# Shaping an antibody against a Chitinophaga DUF2188 protein

The target is a DUF2188 family protein from a Chitinophaga species, or possibly one domain of that protein. Its site consists of two helices and their connecting loop, where hydrophobic side chains lie among charged ones.

Target sequence: MPWYNGDYPPSYKNKPVKVRNKAVEIANALLAEGMPEGVAIATGLKRARETFSNKNANKSRKKPLSTKRSRAKSDDEDSHV

Starting antibody Fv: VH: QVQLVQSGAEVKKPGSSVKVSCKASGGTRGINVNSWVRQAPGQGLEWMGWIIFNYGDTNYAQKFQGRVIITADESSNTAYMELNSLKSEDTAVYYCAKLVPLPDKGGSSPYSLALAIWGQGTMVTVSS VL: DIVLTQTPLSLPVSLGDQASISCRSSQSLLDSNGNTELHWYLQKPGQSPKLLIYKVSNRFSGVPDRFSGSGSGTDFTLKISRVEAEDLGVYFCSQTDEYLRITFGAGTKLELK

Structure prediction before any mutation:
């Protein structure tokens, strides 16, 4: 089910606000296209992390782009971007 | 009407790799999940994994985790399946297929996802 | 992984017979949303598999009404009311879980006696 008005899935609780908001946006779009909720949640988070990864890199100023995937939990198994 | 066209048959030696392509013609709308299924001679169907084109996310069957790599090129509407460290047991026809949202008249979800569109298959033979 | 067990593995028939194919799963396929993603495919000789029935009982576009699916929980059945020559081939049941992971039954070969 989609999340509105600052709501989010429980697994997004400890994510930075910019990452969480982007993840919700992507997850809602995937739900609207018929994806199951678990897939939408996982893809939303993975894609949101990739969107902000070079902005959070040690750079953070102007650096070479890295396509480094987050390897925290299972986001490494599913790529929904 | 979407069609999936796969690359041609291949003969490989044990220990090598194979990369099979799957091009969608006729365009795709909405979410695009490309799945790979293989069938050894005289055997049943075995799901290998999928990729979500627009997002690049993958999911692999445990049996193939670490040996299979599924990728996509959105600009050419082409998915690829690479299987590494080939063994004779990998001799099979490899199919690409799309998970398609289908209307549902009975459930709480408006859609069901099933493999509604299949490629023609690619024979991969692994022999010494 | 969810295991699907099909019976029989071979089903010899005469044209015009009724045919019945069973698929049993190792666990309930009723998901947390009340859906059951159990599907049937037909692979005719020399062809790719084709979707026949989705979500237990829905006929895919172009599938004749002599095909029907039923069942719930762990037990599912595909029936063909009057077998025709074009129905010969191998029938696979399949399930798709909430993460879109897929498994197949071993197949049931429908063949002439």
């Amino acid at each position: 089910m989609p999340w509105y008005n600052g709501d989010y899935p429980p697994s997004y609780k400890n994510k930075p606000v910019k990452v969480r908001n982007k993840a919700v946006e992507i997850a809602n779009a995937l739900l609207a296209e018929g994806m199951p909720e678990g897939v939408a949640i996982a893809t939303g988070l993975k894609r949101a992390r990739e969107t902000f990864s070079n902005k959070n890199a040690n750079k953070s100023r102007k650096k070479p782009l890295s396509t480094k995937r987050s390897r925290a939990k299972s986001d490494d198994e599913d790529s929904h971007v | 009407q979407v069609q999936l066209v796969q690359s041609g048959a291949e003969v490989k030696k044990p220990g090598s790799s194979v990369k099979v392509s799957c091009k969608a013609s006729g365009g795709t709308r909405g979410i695009n999940v490309n799945s790979w299924v293989r069938q050894a001679p005289g055997q049943g169907l075995e799901w290998m994994g999928w990729i979500i084109f627009n997002y690049g996310d993958t999911n692999y069957a445990q049996k193939f985790q670490g040996r299979v790599i599924i990728t996509a090129d959105e600009s050419s509407n082409t998915a690829y399946m690479e299987l590494n460290s080939l063994k004779s047991e990998d001799t099979a026809v490899y199919y690409c297929a799309k998970l398609v949202p289908l209307p549902d008249k009975g459930g709480s979800s408006p859609y069901s996802l099933a493999l509604a569109i299949w490629g023609q298959g690619t024979m991969v033979t692994v022999s010494s | 992984d969810i295991v699907l067990t099909q019976t029989p593995l071979s089903l010899p028939v005469s044209l015009g017979d009724q045919a019945s194919i069973s698929c049993r799963s190792s666990q309930s396929l009723l998901d947390s949303n009340g859906n059951t993603e159990l599907h049937w495919y037909l692979q005719k000789p020399g062809q790719s598999p084709k979707l026949l029935i989705y979500k237990v009982s829905n006929r895919f576009s172009g599938v004749p009404d002599r095909f029907s699916g039923s069942g719930s929980g762990t037990d599912f059945t595909l029936k063909i009311s009057r077998v025709e020559a074009e129905d010969l081939g191998v029938y696979f049941c399949s399930q798709t879980d909430e993460y879109l992971r897929i498994t197949f039954g071993a197949g049931t070969k429908l063949e002439l006696k």

Numbering is sequential along each chain. All structures and outcomes here are inferred by computation, not observed in experiments.

## CDR-H1 and CDR-H2 along the helices

The first variant makes the heavy-chain change D57E in CDR-H2 and is level with the start by the score. Asp57 hydrogen-bonds to target Thr43, whereas the longer Glu57 keeps touching Thr43 but trades that bond for a salt bridge with target Lys46. The pose shifts, and heavy-chain Leu113 leaves target Pro36. Gains and losses may cancel, and Asp57 stays.

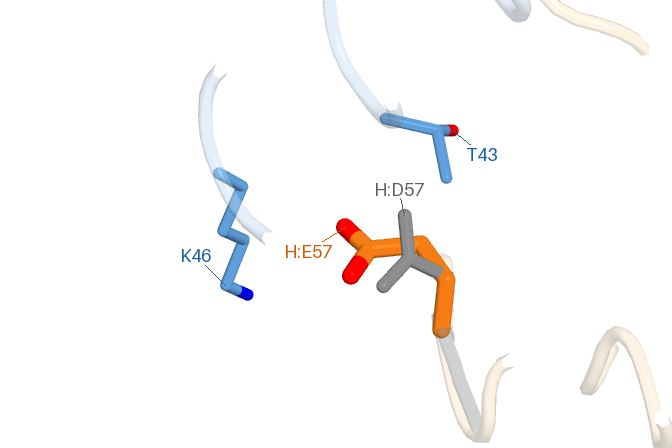
Heavy-chain D57E beside target Thr43 and Lys46, with the old side chain gray, the new one orange and target residues blue. Only one of the repeated predictions is pictured each time, with dashes for its possible hydrogen bonds; the text goes by what most predictions agree on, which may be fewer bonds.

Heavy-chain I31L, in CDR-H1, also scores about the same and is set aside. Leucine keeps the backbone hydrogen bond to target Glu33 but leans on target Met35 instead of Leu30, while heavy-chain Val33 and Leu113 lose their packing. Moving the side chain's branch point seems only to rearrange the hydrophobic contact.

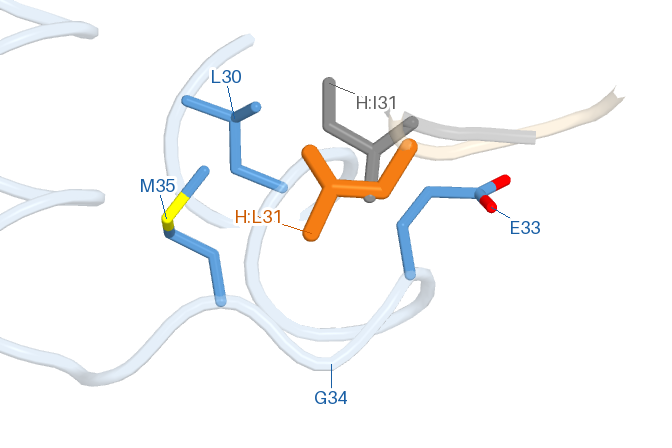
Heavy-chain I31L with target Leu30, Glu33, Gly34 and Met35.

A variant combining heavy-chain I52Q, Y55F and T58Y is inferior by the score and is dropped. In the starting design, Tyr55 lies against target Ile26, Leu30, Thr43 and Arg47, spanning both helices. Ile52 grazes target Val39 and Thr43, and Thr58 has no steady partner. Losing the tyrosine hydroxyl or making position 52 polar could be costly, but the variant has no reliable pose to show which.

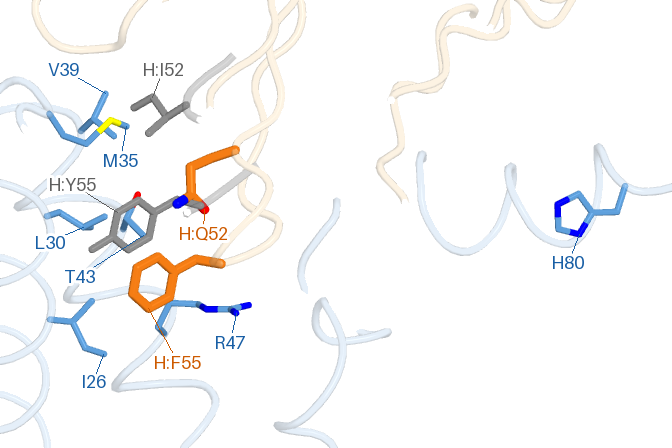
Heavy-chain Y55F and I52Q near target Ile26, Leu30, Val39, Thr43 and Arg47.

Heavy-chain V33Y alone is far inferior by the score. Val33 rests against target Met35, and with tyrosine there the complex cannot be placed confidently. The large ring probably lacks room, and valine is retained.

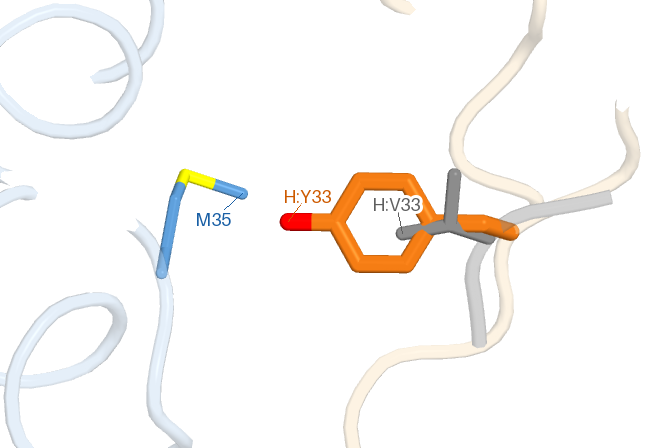
Heavy-chain V33Y beside target Met35.

With heavy-chain I31L, I52S and N54Y plus light-chain L100F, the design is again far inferior, so the start remains the best design so far. Asn54 has no steady contact beforehand, while light-chain Leu100 sits against target Pro36 and Val39. No trustworthy pose emerges. Since I31L alone is neutral, suspicion falls on the small polar Ser52, the added rings, or the combination.

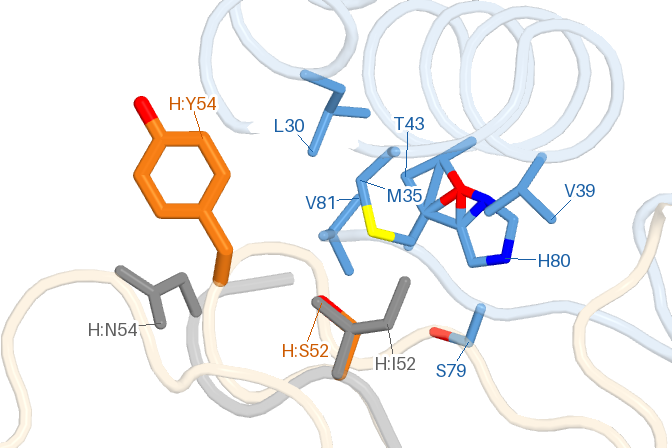
Heavy-chain N54Y and I52S laid onto the earlier pose, with target Leu30, Met35, Val39, Thr43 and His80.

## The loop between the helices and its surroundings

Heavy-chain N32S and P101K with light-chain E98G give a variant that is superior by the score and becomes the best design so far. Position 32 has no steady contact either way. Lys101, in CDR-H3, brushes target Ala32, Glu33 and Gly34, where proline brushes only Glu33. Light-chain position 98 stays in light contact around target Pro36 and Val39.

In the shifted pose, heavy-chain Trp50 meets target Val39, Ile52 settles on target Thr43, and Leu113 moves from target Pro36 to Gly34. Heavy-chain Ile31 and Asp57 lose their hydrogen bonds. The new packing and a positive charge near target Glu33 may both help, but no single change can be credited.

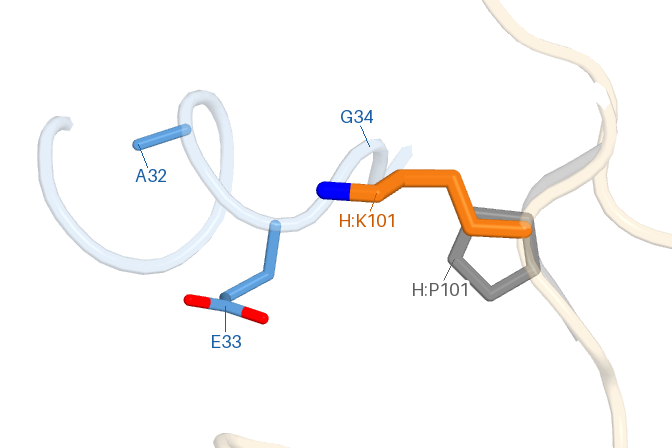
Heavy-chain P101K beside target Ala32, Glu33 and Gly34.

The next variant carries heavy-chain T28E, I31V and Y55L with light-chain G98I, and is inferior by the score. Position 28 remains out of contact, and Val31 exchanges target Leu30 for Met35. Leu55 holds on to target Arg47 but loses Ile26 and Leu30, and heavy-chain Ile52 and Leu113 also lose packing. Light-chain Ile98 gains backbone hydrogen bonds with target Gly38 and Val39, which apparently cannot repay the lost hydrophobic cover. None of these changes is kept.

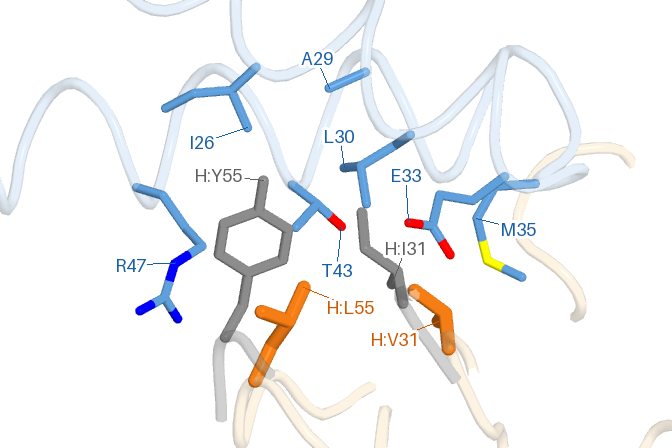
Heavy-chain Y55L and I31V with target Ile26, Leu30, Glu33, Met35 and Arg47.

Heavy-chain R29L, in CDR-H1, is superior by the score and is carried forward. Arg29 forms a salt bridge with Asp78 in the target's acidic tail, away from the main site, whereas Leu29 has no steady contact. The pose shifts, but the contacts do not explain the gain.

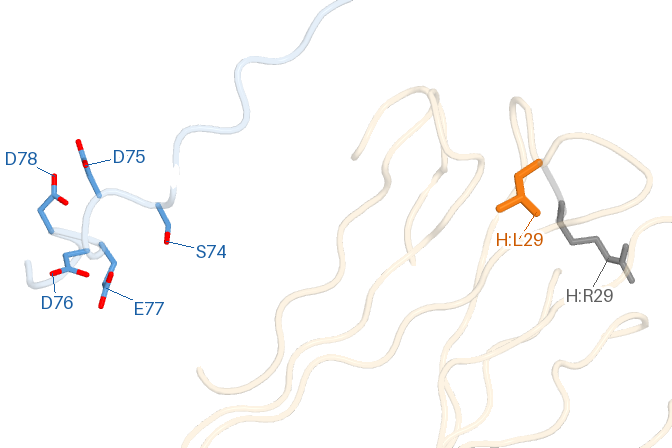
Heavy-chain R29L near target Ser74 through Asp78.

## CDR-H2 and CDR-L3 at the second helix

Heavy-chain I52V and D57V with light-chain Y99F leave the score essentially unchanged and are not adopted. Ile52 by now reaches target Leu30, Met35 and Thr43, while the shorter valine reaches only Met35. Val57 lies against target Thr43 and Lys46 without the salt bridge that Asp57 now makes to Lys46. Light-chain Phe99 presses more closely on target Val39 than tyrosine does, perhaps offsetting a loss elsewhere.

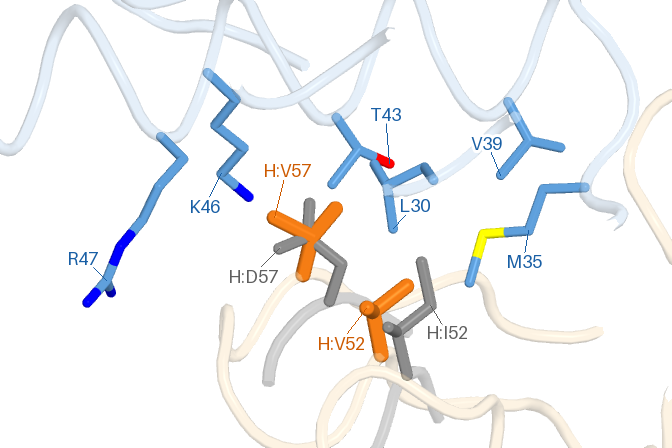
Heavy-chain I52V and D57V with target Leu30, Met35, Thr43 and Lys46.

Pairing heavy-chain D57M with light-chain Y99S proves superior by the score, and both changes are kept. Met57 replaces the salt bridge with nonpolar contact along target Lys46 and still touches Thr43. Its flexible side chain plausibly suits the threonine methyl group and the lysine's hydrocarbon stem. Light-chain Ser99 skims target Val39, where tyrosine skims Gly38 too. Either change could supply the gain.

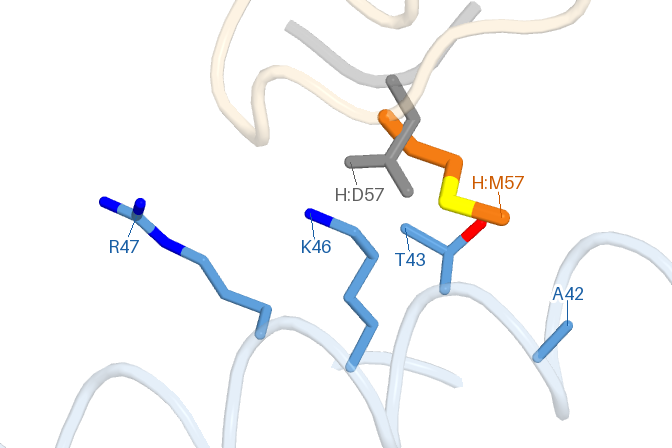
Heavy-chain D57M with target Ala42, Thr43, Lys46 and Arg47.

## CDR-H3 and the neighbouring hydrophobic surface

Heavy-chain I31D, K101Y and Y111I with light-chain G98S make a far inferior variant, which is discarded. Asp31 loses target Leu30 and brings a negative charge close to target Glu33. Tyr101 lacks the hydrogen bond that Lys101 now donates to the backbone of target Ala32. Ile111 gains target Gly34 as heavy-chain Leu113 loses it, and light-chain position 98 remains peripheral. Charge repulsion is a likely contributor, as is heavy-chain Ile52 parting from target Leu30.

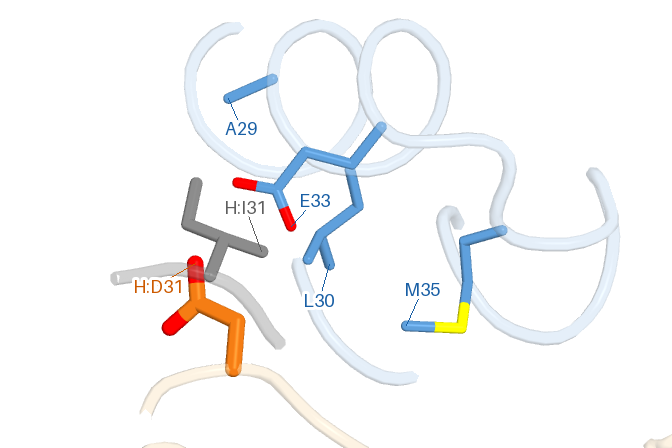
Heavy-chain I31D with target Ala29, Leu30, Glu33 and Met35.

Heavy-chain L113F together with light-chain G98P is inferior by the score, and neither is retained. Leu113 covers target Gly34 and Met35, but phenylalanine meets only Gly34. Pro98, like glycine, just grazes target Pro36 and Val39. Heavy-chain Ile52 loses target Leu30, and Lys101 loses target Ala32 and Glu33. A bulkier ring or a stiffer CDR-L3 may displace these neighbours.

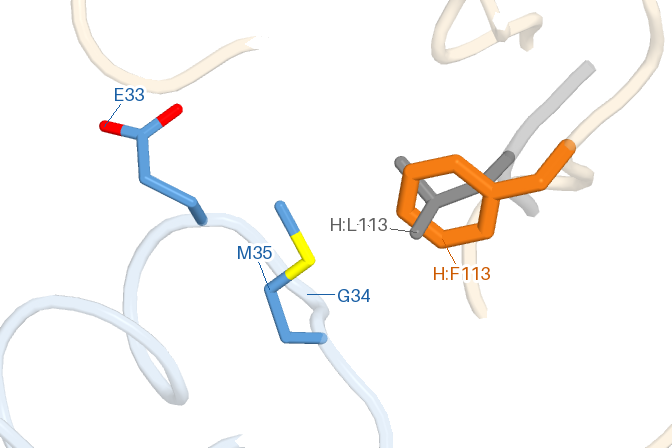
Heavy-chain L113F beside target Glu33, Gly34 and Met35.

The variant with heavy-chain S32A, I52V and Y55M plus light-chain L100P is far inferior and goes no further. Ser32 only skims target Met35, but Ile52, Tyr55 and light-chain Leu100 together cover much of the site, including target Leu30, Pro36 and Val39. Reshaping them all may remove too much packing, though the new pose is too uncertain to confirm this.

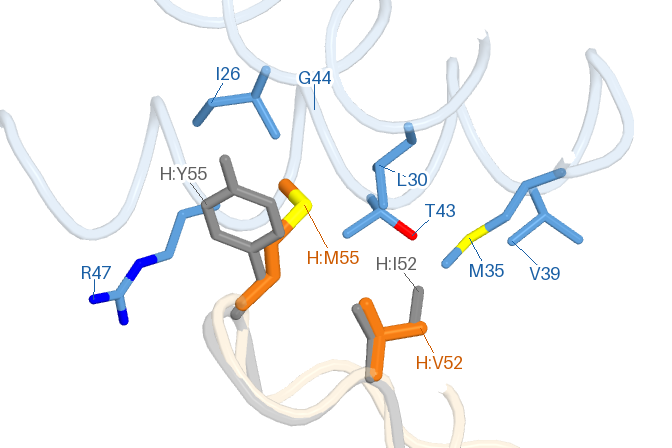
Heavy-chain Y55M and I52V laid onto the earlier pose, with target Ile26, Leu30, Met35, Thr43 and Arg47.

Heavy-chain W50V, M57N and K101R are also far inferior by the score and are dropped. Val50 does not reach target Val39 as tryptophan does, Asn57 gives up target Lys46, and heavy-chain Ile52 slips off target Leu30 and Met35. Asn57 does gain a hydrogen bond to target Thr43, and Arg101 a salt bridge to target Glu33. These polar gains appear unable to replace the lost packing.

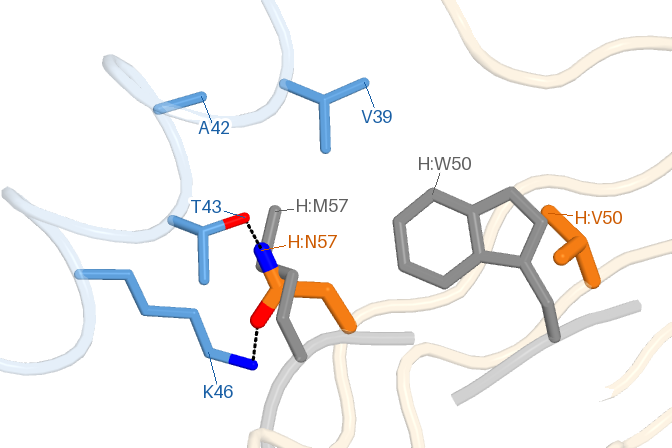
Heavy-chain M57N and W50V with target Val39, Ala42, Thr43 and Lys46.

Heavy-chain Y111H makes no appreciable difference to the score. Neither ring contacts the target steadily from this CDR-H3 position, which fits the result, and tyrosine stays.

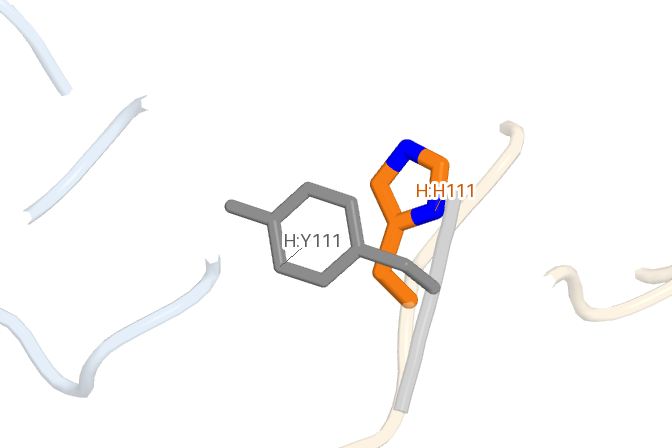
Heavy-chain Y111H, with no target residue close enough to be drawn.

Combining heavy-chain I31L, N54R, P110S and Y111H is superior by the score and gives the best design so far. Leu31 keeps isoleucine's contacts with target Leu30 and Glu33 and adds Ala29. His111 now rests on target Gly34 and hydrogen-bonds to its backbone, which glycine leaves accessible. Arg54 loses asparagine's faint contact with target Arg47, and position 110 has no steady partner either way. I31L and Y111H are each neutral when tried alone, so their new contacts seem to depend on the surrounding changes and the shifted pose.

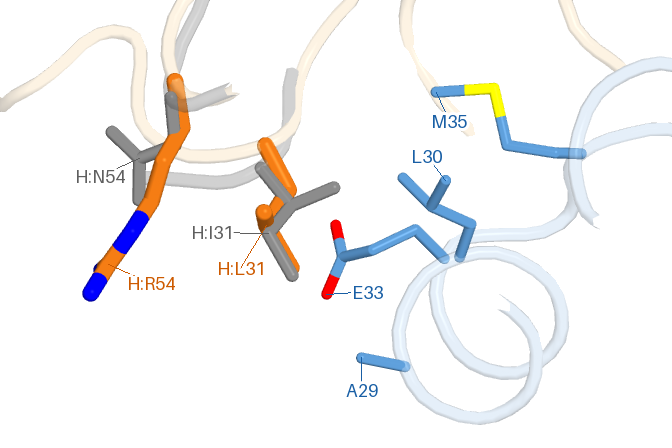
Heavy-chain I31L and N54R with target Ala29, Leu30, Glu33 and Met35.

## CDR-L3 beside the target loop

Light-chain L100Y is far inferior by the score and is not kept. Leu100 fits against target Pro36 and Val39, and the tyrosine variant yields no dependable pose. An aromatic ring may be too bulky here, which would also fit the earlier variant containing L100F.

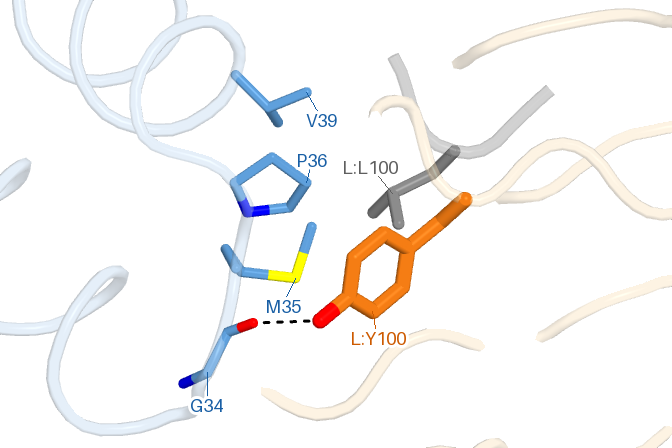
Light-chain L100Y near target Gly34, Met35, Pro36 and Val39.

## The interface as a whole

The best design overall carries heavy-chain R29L, I31L, N32S, N54R, D57M, P101K, P110S and Y111H, with light-chain E98G and Y99S. It is far superior to the start by the score, and its interface is predicted with confidence.

Final design: VH: QVQLVQSGAEVKKPGSSVKVSCKASGGTLGLSVNSWVRQAPGQGLEWMGWIIFRYGMTNYAQKFQGRVIITADESSNTAYMELNSLKSEDTAVYYCAKLVKLPDKGGSSSHSLALAIWGQGTMVTVSS VL: DIVLTQTPLSLPVSLGDQASISCRSSQSLLDSNGNTELHWYLQKPGQSPKLLIYKVSNRFSGVPDRFSGSGSGTDFTLKISRVEAEDLGVYFCSQTDGSLRITFGAGTKLELK

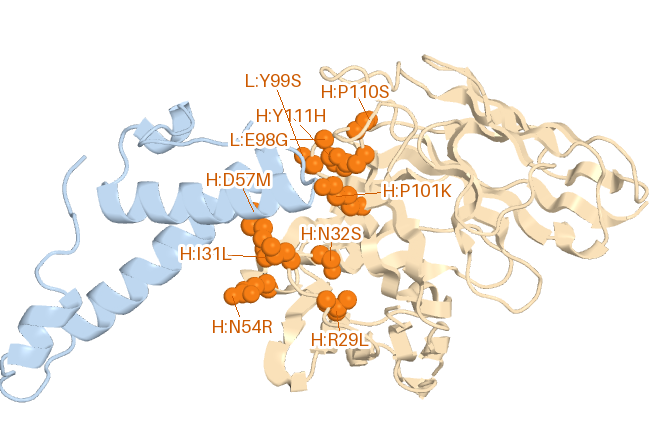
The final complex, with the target pale blue, the binder pale orange and side chains that differ from the start as orange spheres.

The predictions favor closely fitted hydrophobic cover across both helices. On the heavy chain, this means leucine or isoleucine at 31 and isoleucine at 52 around target Leu30, a compact Val33 on target Met35, Trp50 on target Val39, and Tyr55 spanning the helices. Position 57 needs no charge, and methionine suits target Thr43 and Lys46. On the light chain, Leu100 is favored against target Pro36 and Val39. At the rim, heavy-chain Lys101 and His111 offer hydrogen bonds to the target backbone at Ala32 and Gly34. Many of these preferences rest on grouped changes and remain tentative.

The clearest things to avoid are tyrosine at heavy-chain 33 and at light-chain 100. The predictions also appear to disfavor an acidic side chain beside target Glu33, and the sacrifice of hydrophobic packing for extra polar bonds.